# Mutating an antibody Fv against an archaeal MoaD/ThiS family protein

The target was a MoaD/ThiS family protein from Candidatus Bathyarchaeota archaeon.

Target sequence: MVTVYVEFRGEAKRRLGIDKLTVELPENASFIELLEELERKFGWSFKDEFVDESTGSLNSKVVVLVNKTPLRRDFRLLKLKNGDTVVLFPHTVCGG

Starting Fv, with VH and VL each numbered sequentially: VH: EVQLVESGGGLVQPGGSLRLSCAASGFTFSDYAMTWVRQAPGKGLEWVSVIFVIGPTGYADSVKGRFTISRHNSKNTLFLQMNSLRAEDTAVYYCARGNYRRGMDVWGQGTTVTVSS VL: DIQMTQSPSSLSASVGDRVTITCRASQSSSSGYNWYQQKPGKAPKLLIFATKKLHTGAPSRFSGSGSGTDFTLTISSLQPEDFATYYCQQRSLLNLGTFGQGTKLEIK

Backbone model:
Amino acid sequence: MVTVYVEFRGEAKRRLGIDKLTVELPENASFIELLEELERKFGWSFKDEFVDESTGSLNSKVVVLVNKTPLRRDFRLLKLKNGDTVVLFPHTVCGG
Amino acid sequence: EVQLVESGGGLVQPGGSLRLSCAASGFTFSDYAMTWVRQAPGKGLEWVSVIFVIGPTGYADSVKGRFTISRHNSKNTLFLQMNSLRAEDTAVYYCARGNYRRGMDVWGQGTTVTVSS
Amino acid sequence: DIQMTQSPSSLSASVGDRVTITCRASQSSSSGYNWYQQKPGKAPKLLIFATKKLHTGAPSRFSGSGSGTDFTLTISSLQPEDFATYYCQQRSLLNLGTFGQGTKLEIK
Repeated sequence: MVTVYVEFRGEAKRRLGIDKLTVELPENASFIELLEELERKFGWSFKDEFVDESTGSLNSKVVVLVNKTPLRRDFRLLKLKNGDTVVLFPHTVCGG
Repeated sequence: EVQLVESGGGLVQPGGSLRLSCAASGFTFSDYAMTWVRQAPGKGLEWVSVIFVIGPTGYADSVKGRFTISRHNSKNTLFLQMNSLRAEDTAVYYCARGNYRRGMDVWGQGTTVTVSS
Repeated sequence: DIQMTQSPSSLSASVGDRVTITCRASQSSSSGYNWYQQKPGKAPKLLIFATKKLHTGAPSRFSGSGSGTDFTLTISSLQPEDFATYYCQQRSLLNLGTFGQGTKLEIK
């Protein structure tokens, strides 16, 4: 098992009522597997917020940082390691 | 059979309090986020509150600071404590099960709250 | 906050008609949209989830579509039991349950 530290920023923090969560994952877990575990822990949608279903790509309007580095187009190849920090900024729209 | 049954509604004066309950059966209650949704007479649906599986809660701005959602997982029961009630809180209150893939997939029949002087 | 606007607010139609109801969000989201059906005196029922997926037990004459800020519910051939009020809801972390104001579908 690997331990991943998740941080919720912006409106996600306010809406979910929590800013940090520690998540246990199988070794070699992907970013998608992290999102699926968050869905189970909250009972609420995460994957649809961060992954564009039609393309299978990361949503262009969200920000994900893994160890302070922005997650890129090849995120499906990423394997999370013990102690990784993942920061989630869901889509935020100015003026809305 | 998956069922949600609300209770605790009634007539209350402005500034008063009520506690709503929602009894769940036919599913593993602790595996689901739970919500309250209300509907004022002749009006649409308004989300009120959510409680997530791991415990965090969320509220609509119109009720924040006055309403408290809670759950007793061992008793399969969801609650809404409503304080400082106002006339605009008059509504049918539904509890609904949150399904992370499907949304609010199971609803109770509702309990009526009337706030009137 | 995200606001949801449905059009029309009410609609009269005849059995057999094709009916389209629209929902517009104030902000775009990738999370998709749900549709709920509510008959007078009854609780809402989930009809469509994830924009276009039919909930278990919902009739196949219902379909959903849309992208960006504009989403639709279509009833291909209206039946007597379809006269109800329909609500859209955006699914997202940012919008934990905002519903459209509703569209009342009435018999003509």

All structures and binding effects here are model predictions, and experiments might show something different.

## Step 1: VL Leu94 to Phe

Changing VL Leu94 to Phe in CDR-L3 left the ranking about the same, so the starting Fv remained the working design. The leucine lay against target Glu11, Pro90 and His91. The ring kept Pro90 but traded the others for target Ala12, Glu49 and Phe50, while the backbone hydrogen bond to target Arg15 survived.

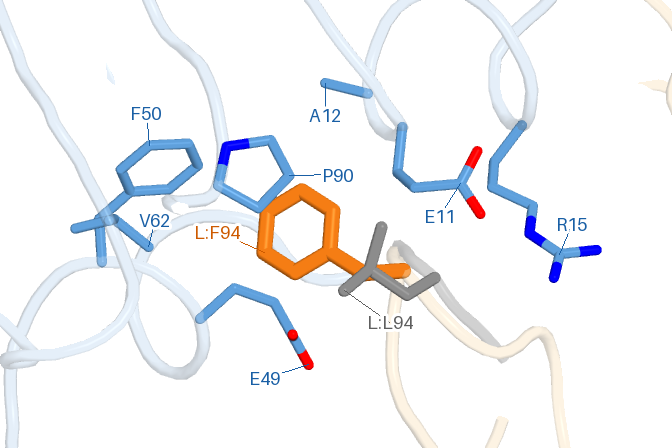
VL Leu94 (old side chain, gray) to Phe (new, orange), with target residues in blue, including Ala12, Phe50 and Pro90. Here and below, any dashes link polar atoms that lie close in one sampled model; a bond that most other predictions lack is treated as absent in the text.

## Step 2: VL Asn95 to Ser

VL Asn95 to Ser ranked about level with the working design and was not kept. Neither side chain at this CDR-L3 position made steady contact with the target, which probably explains the indifference.

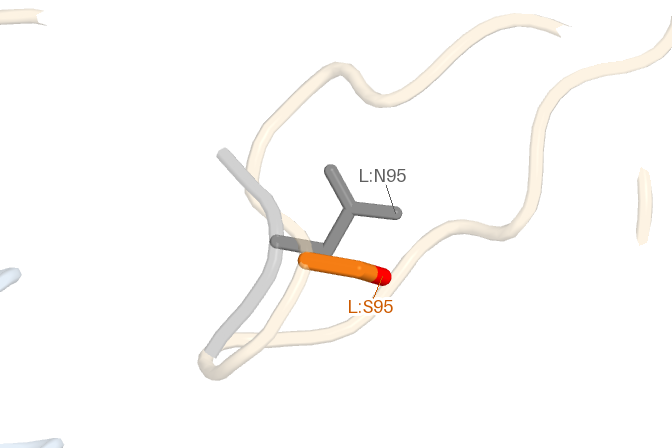
VL Asn95 to Ser, with no target residue near enough to draw.

## Step 3: VH Thr35 to Ser, VL Leu93 to Gln

Together, VH Thr35 to Ser and VL Leu93 to Gln ranked far lower. The CDR-H1 threonine had touched target Trp44, and the CDR-L3 leucine had sat among target Leu16, Phe46, Glu49 and Phe50. The variant could not be placed reliably. A polar amide may suit that largely hydrophobic patch poorly, but neither mutation was tested alone.

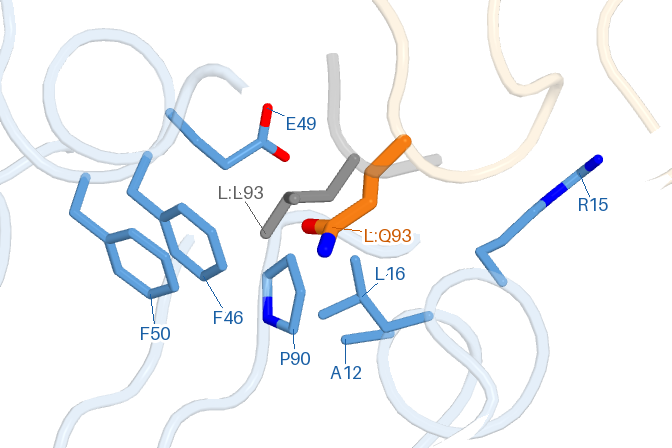
VL Leu93 to Gln, overlaid on the earlier pose near target Leu16, Phe46 and Phe50.

## Step 4: VH Gly98 to Pro, VL Leu93 to His

The variant with VH Gly98 to Pro and VL Leu93 to His ranked much lower. In CDR-H3, the glycine had only grazed target Gly43, whereas proline reached target Trp44. The histidine gained target Trp44, Ser45 and Pro90, with a backbone hydrogen bond to Trp44, but lost Leu16 and Phe50. Burying a polar ring, or constraining CDR-H3 with proline, may have outweighed the new contacts.

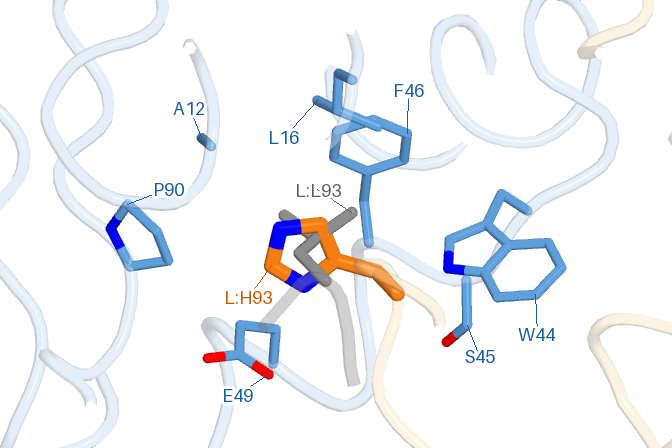
VL Leu93 to His beside target Trp44, Ser45, Phe46 and Glu49.

## Step 5: VH Thr35 to Val, VH Val53 to His, VL Ser92 to Glu

Combining VH Thr35 to Val, VH Val53 to His and VL Ser92 to Glu sent the ranking far lower. No dependable complex emerged, leaving only the old contacts as clues. VH Thr35 had touched target Trp44, and VH Val53 in CDR-H2 had rested on target Lys41 and Phe42, where histidine may be too bulky. VL Ser92 had brushed target Glu49, which could repel a glutamate.

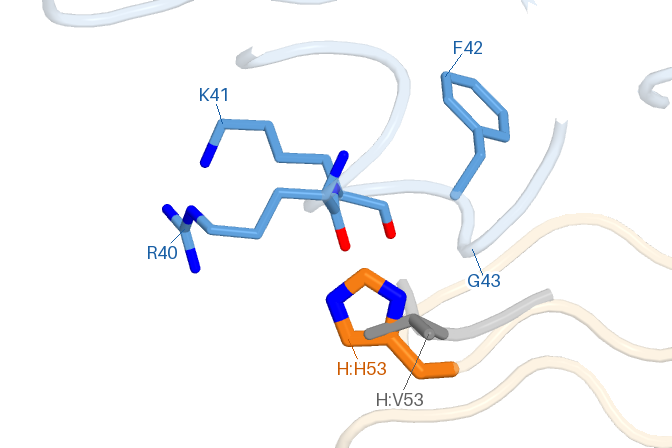
VH Val53 to His, overlaid on the earlier pose near target Lys41 and Phe42.

## Step 6: VH Gly58 to Glu, VH Gly98 to Phe, VL Ser30 to Asp

With VH Gly58 to Glu, VH Gly98 to Phe and VL Ser30 to Asp, the design ranked far lower. The glutamate only skimmed target Arg14 and Arg15, and the phenylalanine met target Trp44. In CDR-L1, the serine had hydrogen bonded to target Asn59 and the backbone of Asp48; aspartate merely leaned on Asn59. Losing a hydrogen bond donor near an acidic stretch could have been costly, even though VL Arg91 gained a salt bridge to target Asp48.

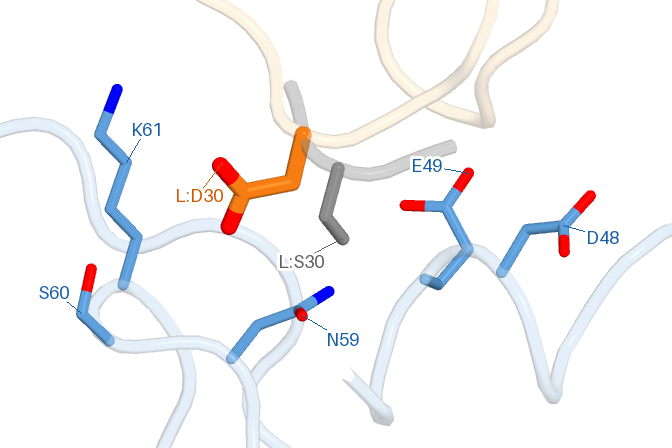
VL Ser30 to Asp with target Asp48, Glu49 and Asn59.

## Step 7: VH Tyr100 to Leu, VL Leu96 to Met

VH Tyr100 to Leu plus VL Leu96 to Met ranked much lower. The CDR-H3 tyrosine had covered target Glu39, Gly43 and Trp44, and the CDR-L3 leucine had contacted target Arg15 and Trp44. Both mutations may have disturbed the fit around that tryptophan, but the new structure was too uncertain to tell.

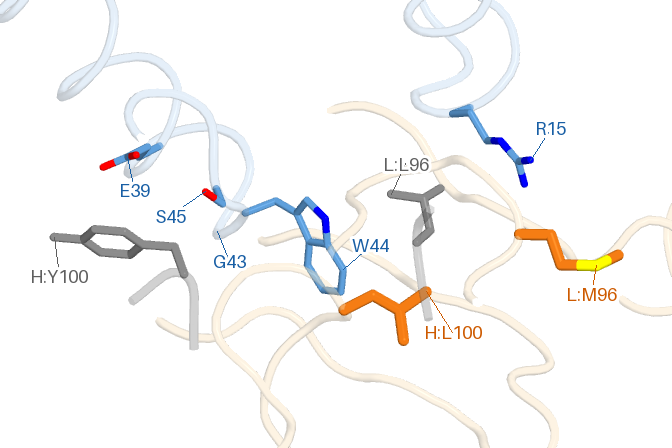
VH Tyr100 to Leu and VL Leu96 to Met on the earlier pose, with target Arg15, Glu39 and Trp44.

## Step 8: VH Phe52 to Tyr

The ranking was essentially unchanged by VH Phe52 to Tyr, and Phe stayed. Either ring at this CDR-H2 position nestled against target Leu16, Phe42 and Trp44, so the hydroxyl appeared tolerable. Elsewhere, VH Val50 let go of target Trp44 and VH Tyr100 of target Gly43, at no evident cost.

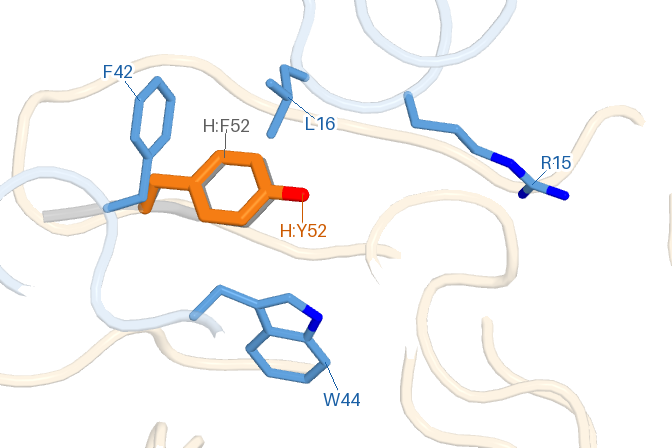
VH Phe52 to Tyr among target Leu16, Phe42 and Trp44.

## Step 9: VH Ile54 to Phe, VL Leu94 to Arg

Pairing VH Ile54 to Phe with VL Leu94 to Arg ranked far lower, and the binding mode became unclear. The CDR-H2 isoleucine had fitted against target Leu21, Lys41 and Phe42, with a main-chain hydrogen bond to Lys41. A ring might crowd that spot, while the arginine would bring positive charge close to target Arg15.

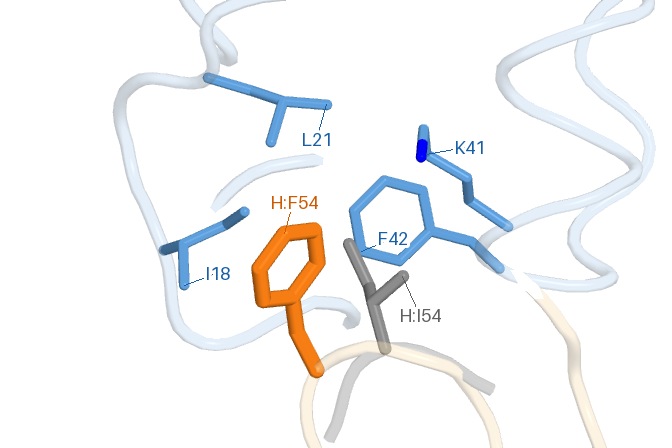
VH Ile54 to Phe with target Ile18, Leu21, Lys41 and Phe42.

## Step 10: VH Tyr100 to Phe, VL Leu94 to Arg

VH Tyr100 to Phe with VL Leu94 to Arg also ranked far lower, again without a trustworthy pose. The first removed only a hydroxyl, while the second put a charge where leucine had met target Pro90 and His91. Its presence in step 9 as well made the arginine the likelier culprit, though it was never isolated.

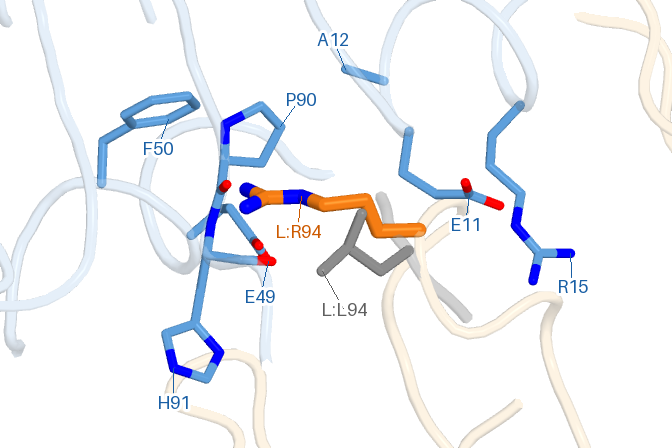
VL Leu94 to Arg, overlaid on the earlier pose near target Glu11, Arg15, Pro90 and His91.

## Step 11: VH Ile54 to Val, VH Pro56 to Arg, VH Tyr100 to Phe

The VH mutations Ile54 to Val, Pro56 to Arg and Tyr100 to Phe together ranked much lower. Valine shortened the side chain that had reached target Leu21, and arginine replaced a rigid CDR-H2 residue lying on target Gly17 and Ile18. With no reliable complex to inspect, the cause stayed open, and the hydroxyl lost from VH Tyr100 could not be excluded.

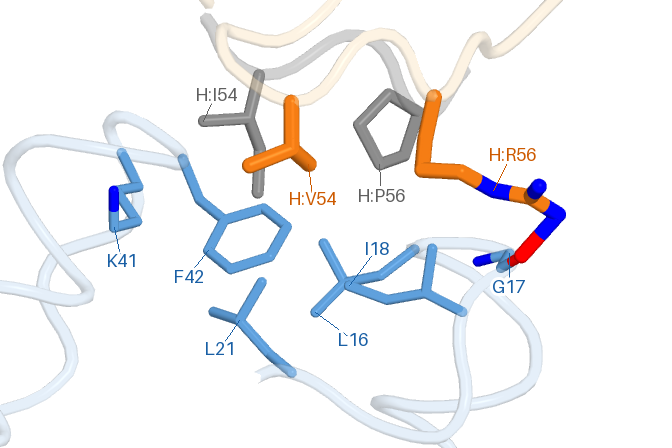
VH Ile54 to Val and VH Pro56 to Arg near target Gly17, Ile18, Leu21 and Phe42.

## Step 12: VH Gly98 to Gln, VH Tyr100 to Lys, VL Leu93 to Ile

With VH Gly98 to Gln, VH Tyr100 to Lys and VL Leu93 to Ile, the variant ranked higher and became the working design. Glutamine reached target Trp44, which glycine had not. Lysine retained the tyrosine's neighbors, adding a salt bridge to target Glu39 and a main-chain hydrogen bond to target Ser45. Isoleucine gave up target Leu16 and Phe50, kept Phe46, and gained Trp44 and a backbone hydrogen bond to Glu49. VL Ser92 also bonded to target Glu49.

The added polar contacts may have helped, but no single mutation could be credited. Reaching target Trp44 from VH position 98 was no guarantee, as Pro and Phe had done that too.

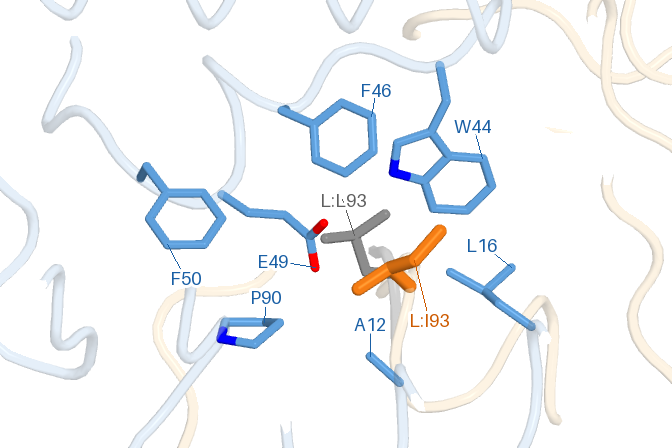
VL Leu93 to Ile with target Trp44, Phe46 and Glu49.

## Step 13: VH Val53 to Ser, VL Ser28 to Asp

VH Val53 to Ser and VL Ser28 to Asp ranked lower than the new working design. The new serine kept the main-chain bond to target Phe42 but swapped valine's nonpolar contact for hydrogen bonds to the backbone of target Phe42 and Gly43. In CDR-L1, aspartate turned a hydrogen bond with target Lys61 into a salt bridge. Polar groups must shed water to pair up, and these may not have repaid that cost.

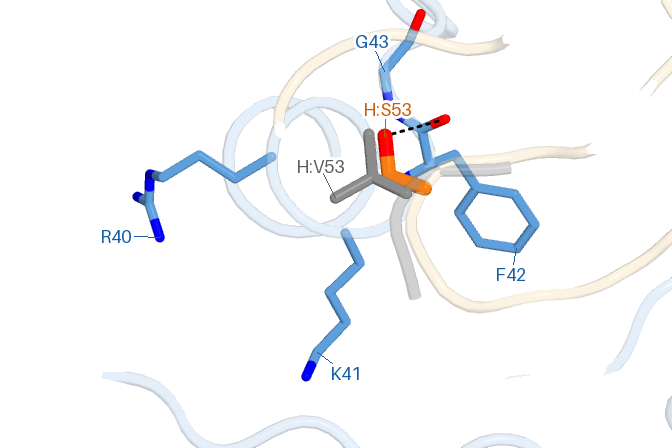
VH Val53 to Ser beside target Lys41, Phe42 and Gly43.

## Step 14: VH Phe52 to Tyr, VH Val53 to Thr

Combining VH Phe52 to Tyr and VH Val53 to Thr gave a lower ranking. The ring lost target Trp44. Threonine hydrogen bonded to the backbone of target Arg40 and Lys41, abandoning valine's packing and main-chain bond with Phe42. Since the tyrosine alone had been neutral in an earlier background, suspicion fell on the threonine or the combination.

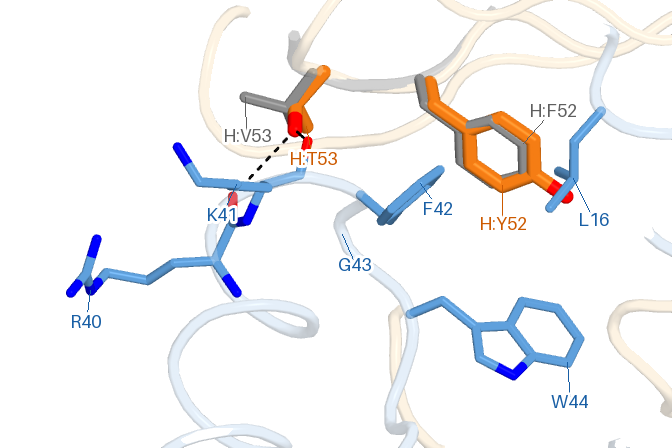
VH Phe52 to Tyr and VH Val53 to Thr with target Arg40, Lys41, Phe42 and Trp44.

## Step 15: VH Gly58 to Tyr, VL Leu94 to Gln

The design carrying VH Gly58 to Tyr and VL Leu94 to Gln ranked far lower and had no well-defined placement. The CDR-H2 glycine had sat at the fringe of target Arg15, and the leucine against target Pro90 and His91. Added bulk at the first site or polarity at the second could have been responsible.

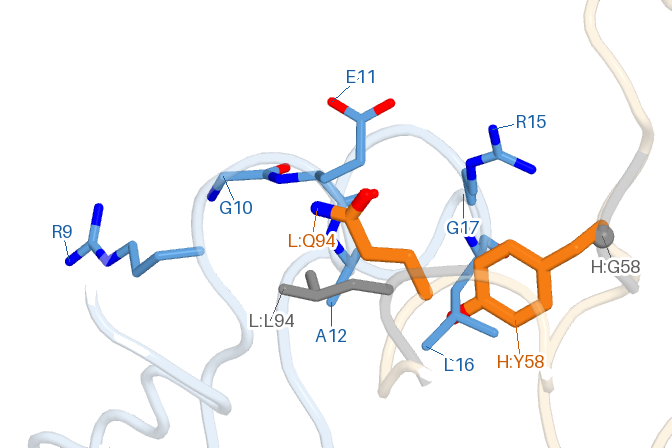
VL Leu94 to Gln and VH Gly58 to Tyr on the earlier pose, near target Glu11, Ala12 and Arg15.

## Step 16: VL Ile93 to Ala

VL Ile93 to Ala ranked about the same, and Ile was retained. Alanine lost target Phe46 and Glu49 but held Trp44 and formed a main-chain bond with Ser45. VH Thr35 and VH Val50 closed in on target Trp44, perhaps compensating, while VH Lys100 lost its salt bridge. Neither that bridge nor a large side chain here seemed essential.

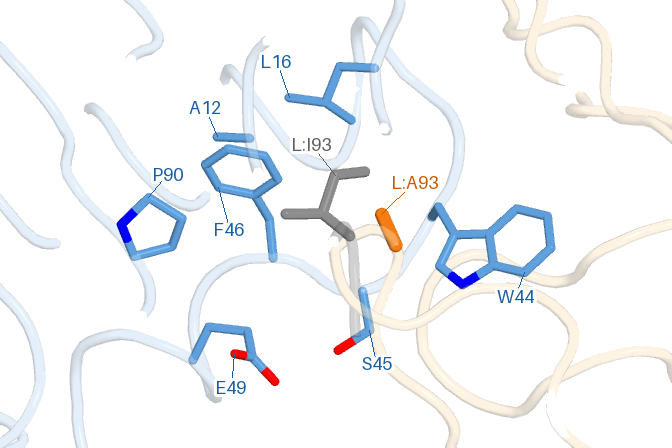
VL Ile93 to Ala with target Trp44, Ser45, Phe46 and Glu49.

## Step 17: VL Lys53 to Asn, VL Leu94 to Phe

Together, VL Lys53 to Asn and VL Leu94 to Phe ranked higher, and both joined the working design. The CDR-L2 lysine had only grazed target Glu53, and asparagine made no lasting contact. Where leucine had touched target Pro90 and His91, phenylalanine spread across target Ala12, Glu49, Phe50, Leu88, Phe89 and Pro90. VL Arg91 gained a salt bridge to target Asp48, and VL Ser30 a hydrogen bond to target Asn59.

An aromatic ring plausibly suits that mostly hydrophobic surface. It had been neutral in step 1, however, so the gain may have depended on the asparagine or the step 12 mutations.

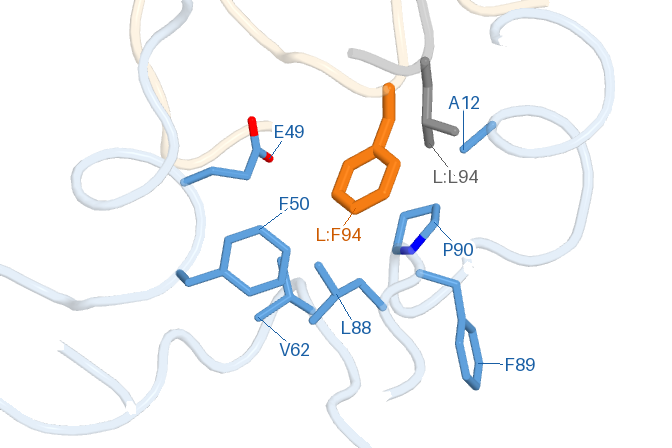
VL Leu94 to Phe among target Ala12, Phe50, Leu88, Phe89 and Pro90.

## Step 18: VL Tyr33 to Val

Changing VL Tyr33 to Val moved the ranking higher, and the mutation was kept. Neither residue at this CDR-L1 position steadily touched the target, so direct contacts did not explain it. In CDR-H3, VH Arg101 gained salt bridges to target Asp48 and Glu53, while VH Lys100 left target Trp44 and made a main-chain bond to Gly43. The smaller side chain may have let that loop settle differently.

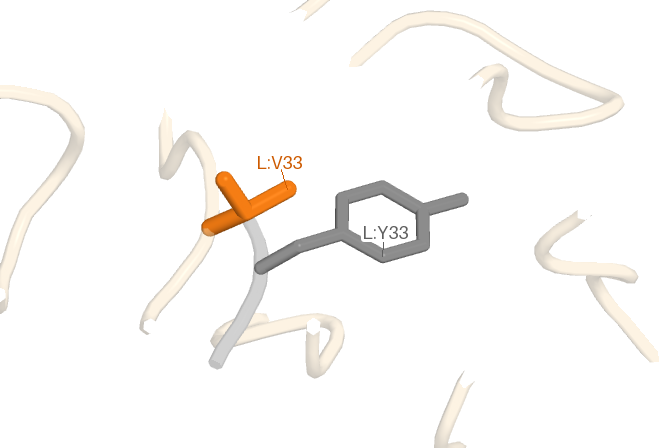
VL Tyr33 to Val, with no target residue near enough to draw.

## The final design

The step 18 design was the best overall and ranked far higher than the start, with a confidently predicted interface. It carried Gly98 to Gln and Tyr100 to Lys in VH, and Tyr33 to Val, Lys53 to Asn, Leu93 to Ile and Leu94 to Phe in VL.

Final sequences: VH: EVQLVESGGGLVQPGGSLRLSCAASGFTFSDYAMTWVRQAPGKGLEWVSVIFVIGPTGYADSVKGRFTISRHNSKNTLFLQMNSLRAEDTAVYYCARQNKRRGMDVWGQGTTVTVSS VL: DIQMTQSPSSLSASVGDRVTITCRASQSSSSGVNWYQQKPGKAPKLLIFATKNLHTGAPSRFSGSGSGTDFTLTISSLQPEDFATYYCQQRSIFNLGTFGQGTKLEIK

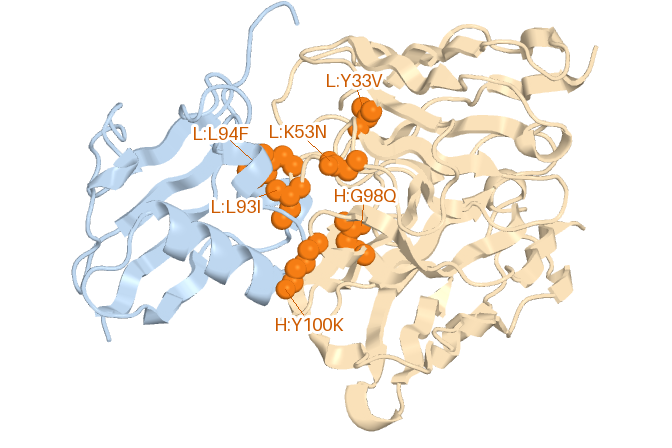
The final complex, with the target pale blue, the binder pale orange and the mutated side chains as orange spheres.

## What this target wants from a binder

The predictions favored hydrophobic cover over target Leu16, Phe42 and Trp44. That meant an aromatic ring at VH position 52, with VH Val50, VH Gln98 and VL Leu96 also surrounding the tryptophan. Aliphatic VH Val53 and VH Ile54 added packing and main-chain bonds to target Phe42 and Lys41. Nonpolar residues were preferred in CDR-L3: Leu, Ile or even Ala at VL position 93, and Leu or Phe at VL position 94, facing target Pro90.

Around that core, the models favored complementary polar groups. VH Arg101 and VL Arg91 paired with target Asp48, and VL Ser30 and VL Ser92 hydrogen bonded around target Glu49. VH Asp61 and VL Asp1 met the basic patch of target Arg14 and Arg15. Away from direct contact, Val was preferred to Tyr at VL position 33.

The predictions argued against polar replacements at VL positions 93 and 94 or VH position 53, acids at VL positions 30 and 92, and larger residues at VH positions 54, 56 and 58. All of those came from combined mutations, so they are cautions rather than isolated effects.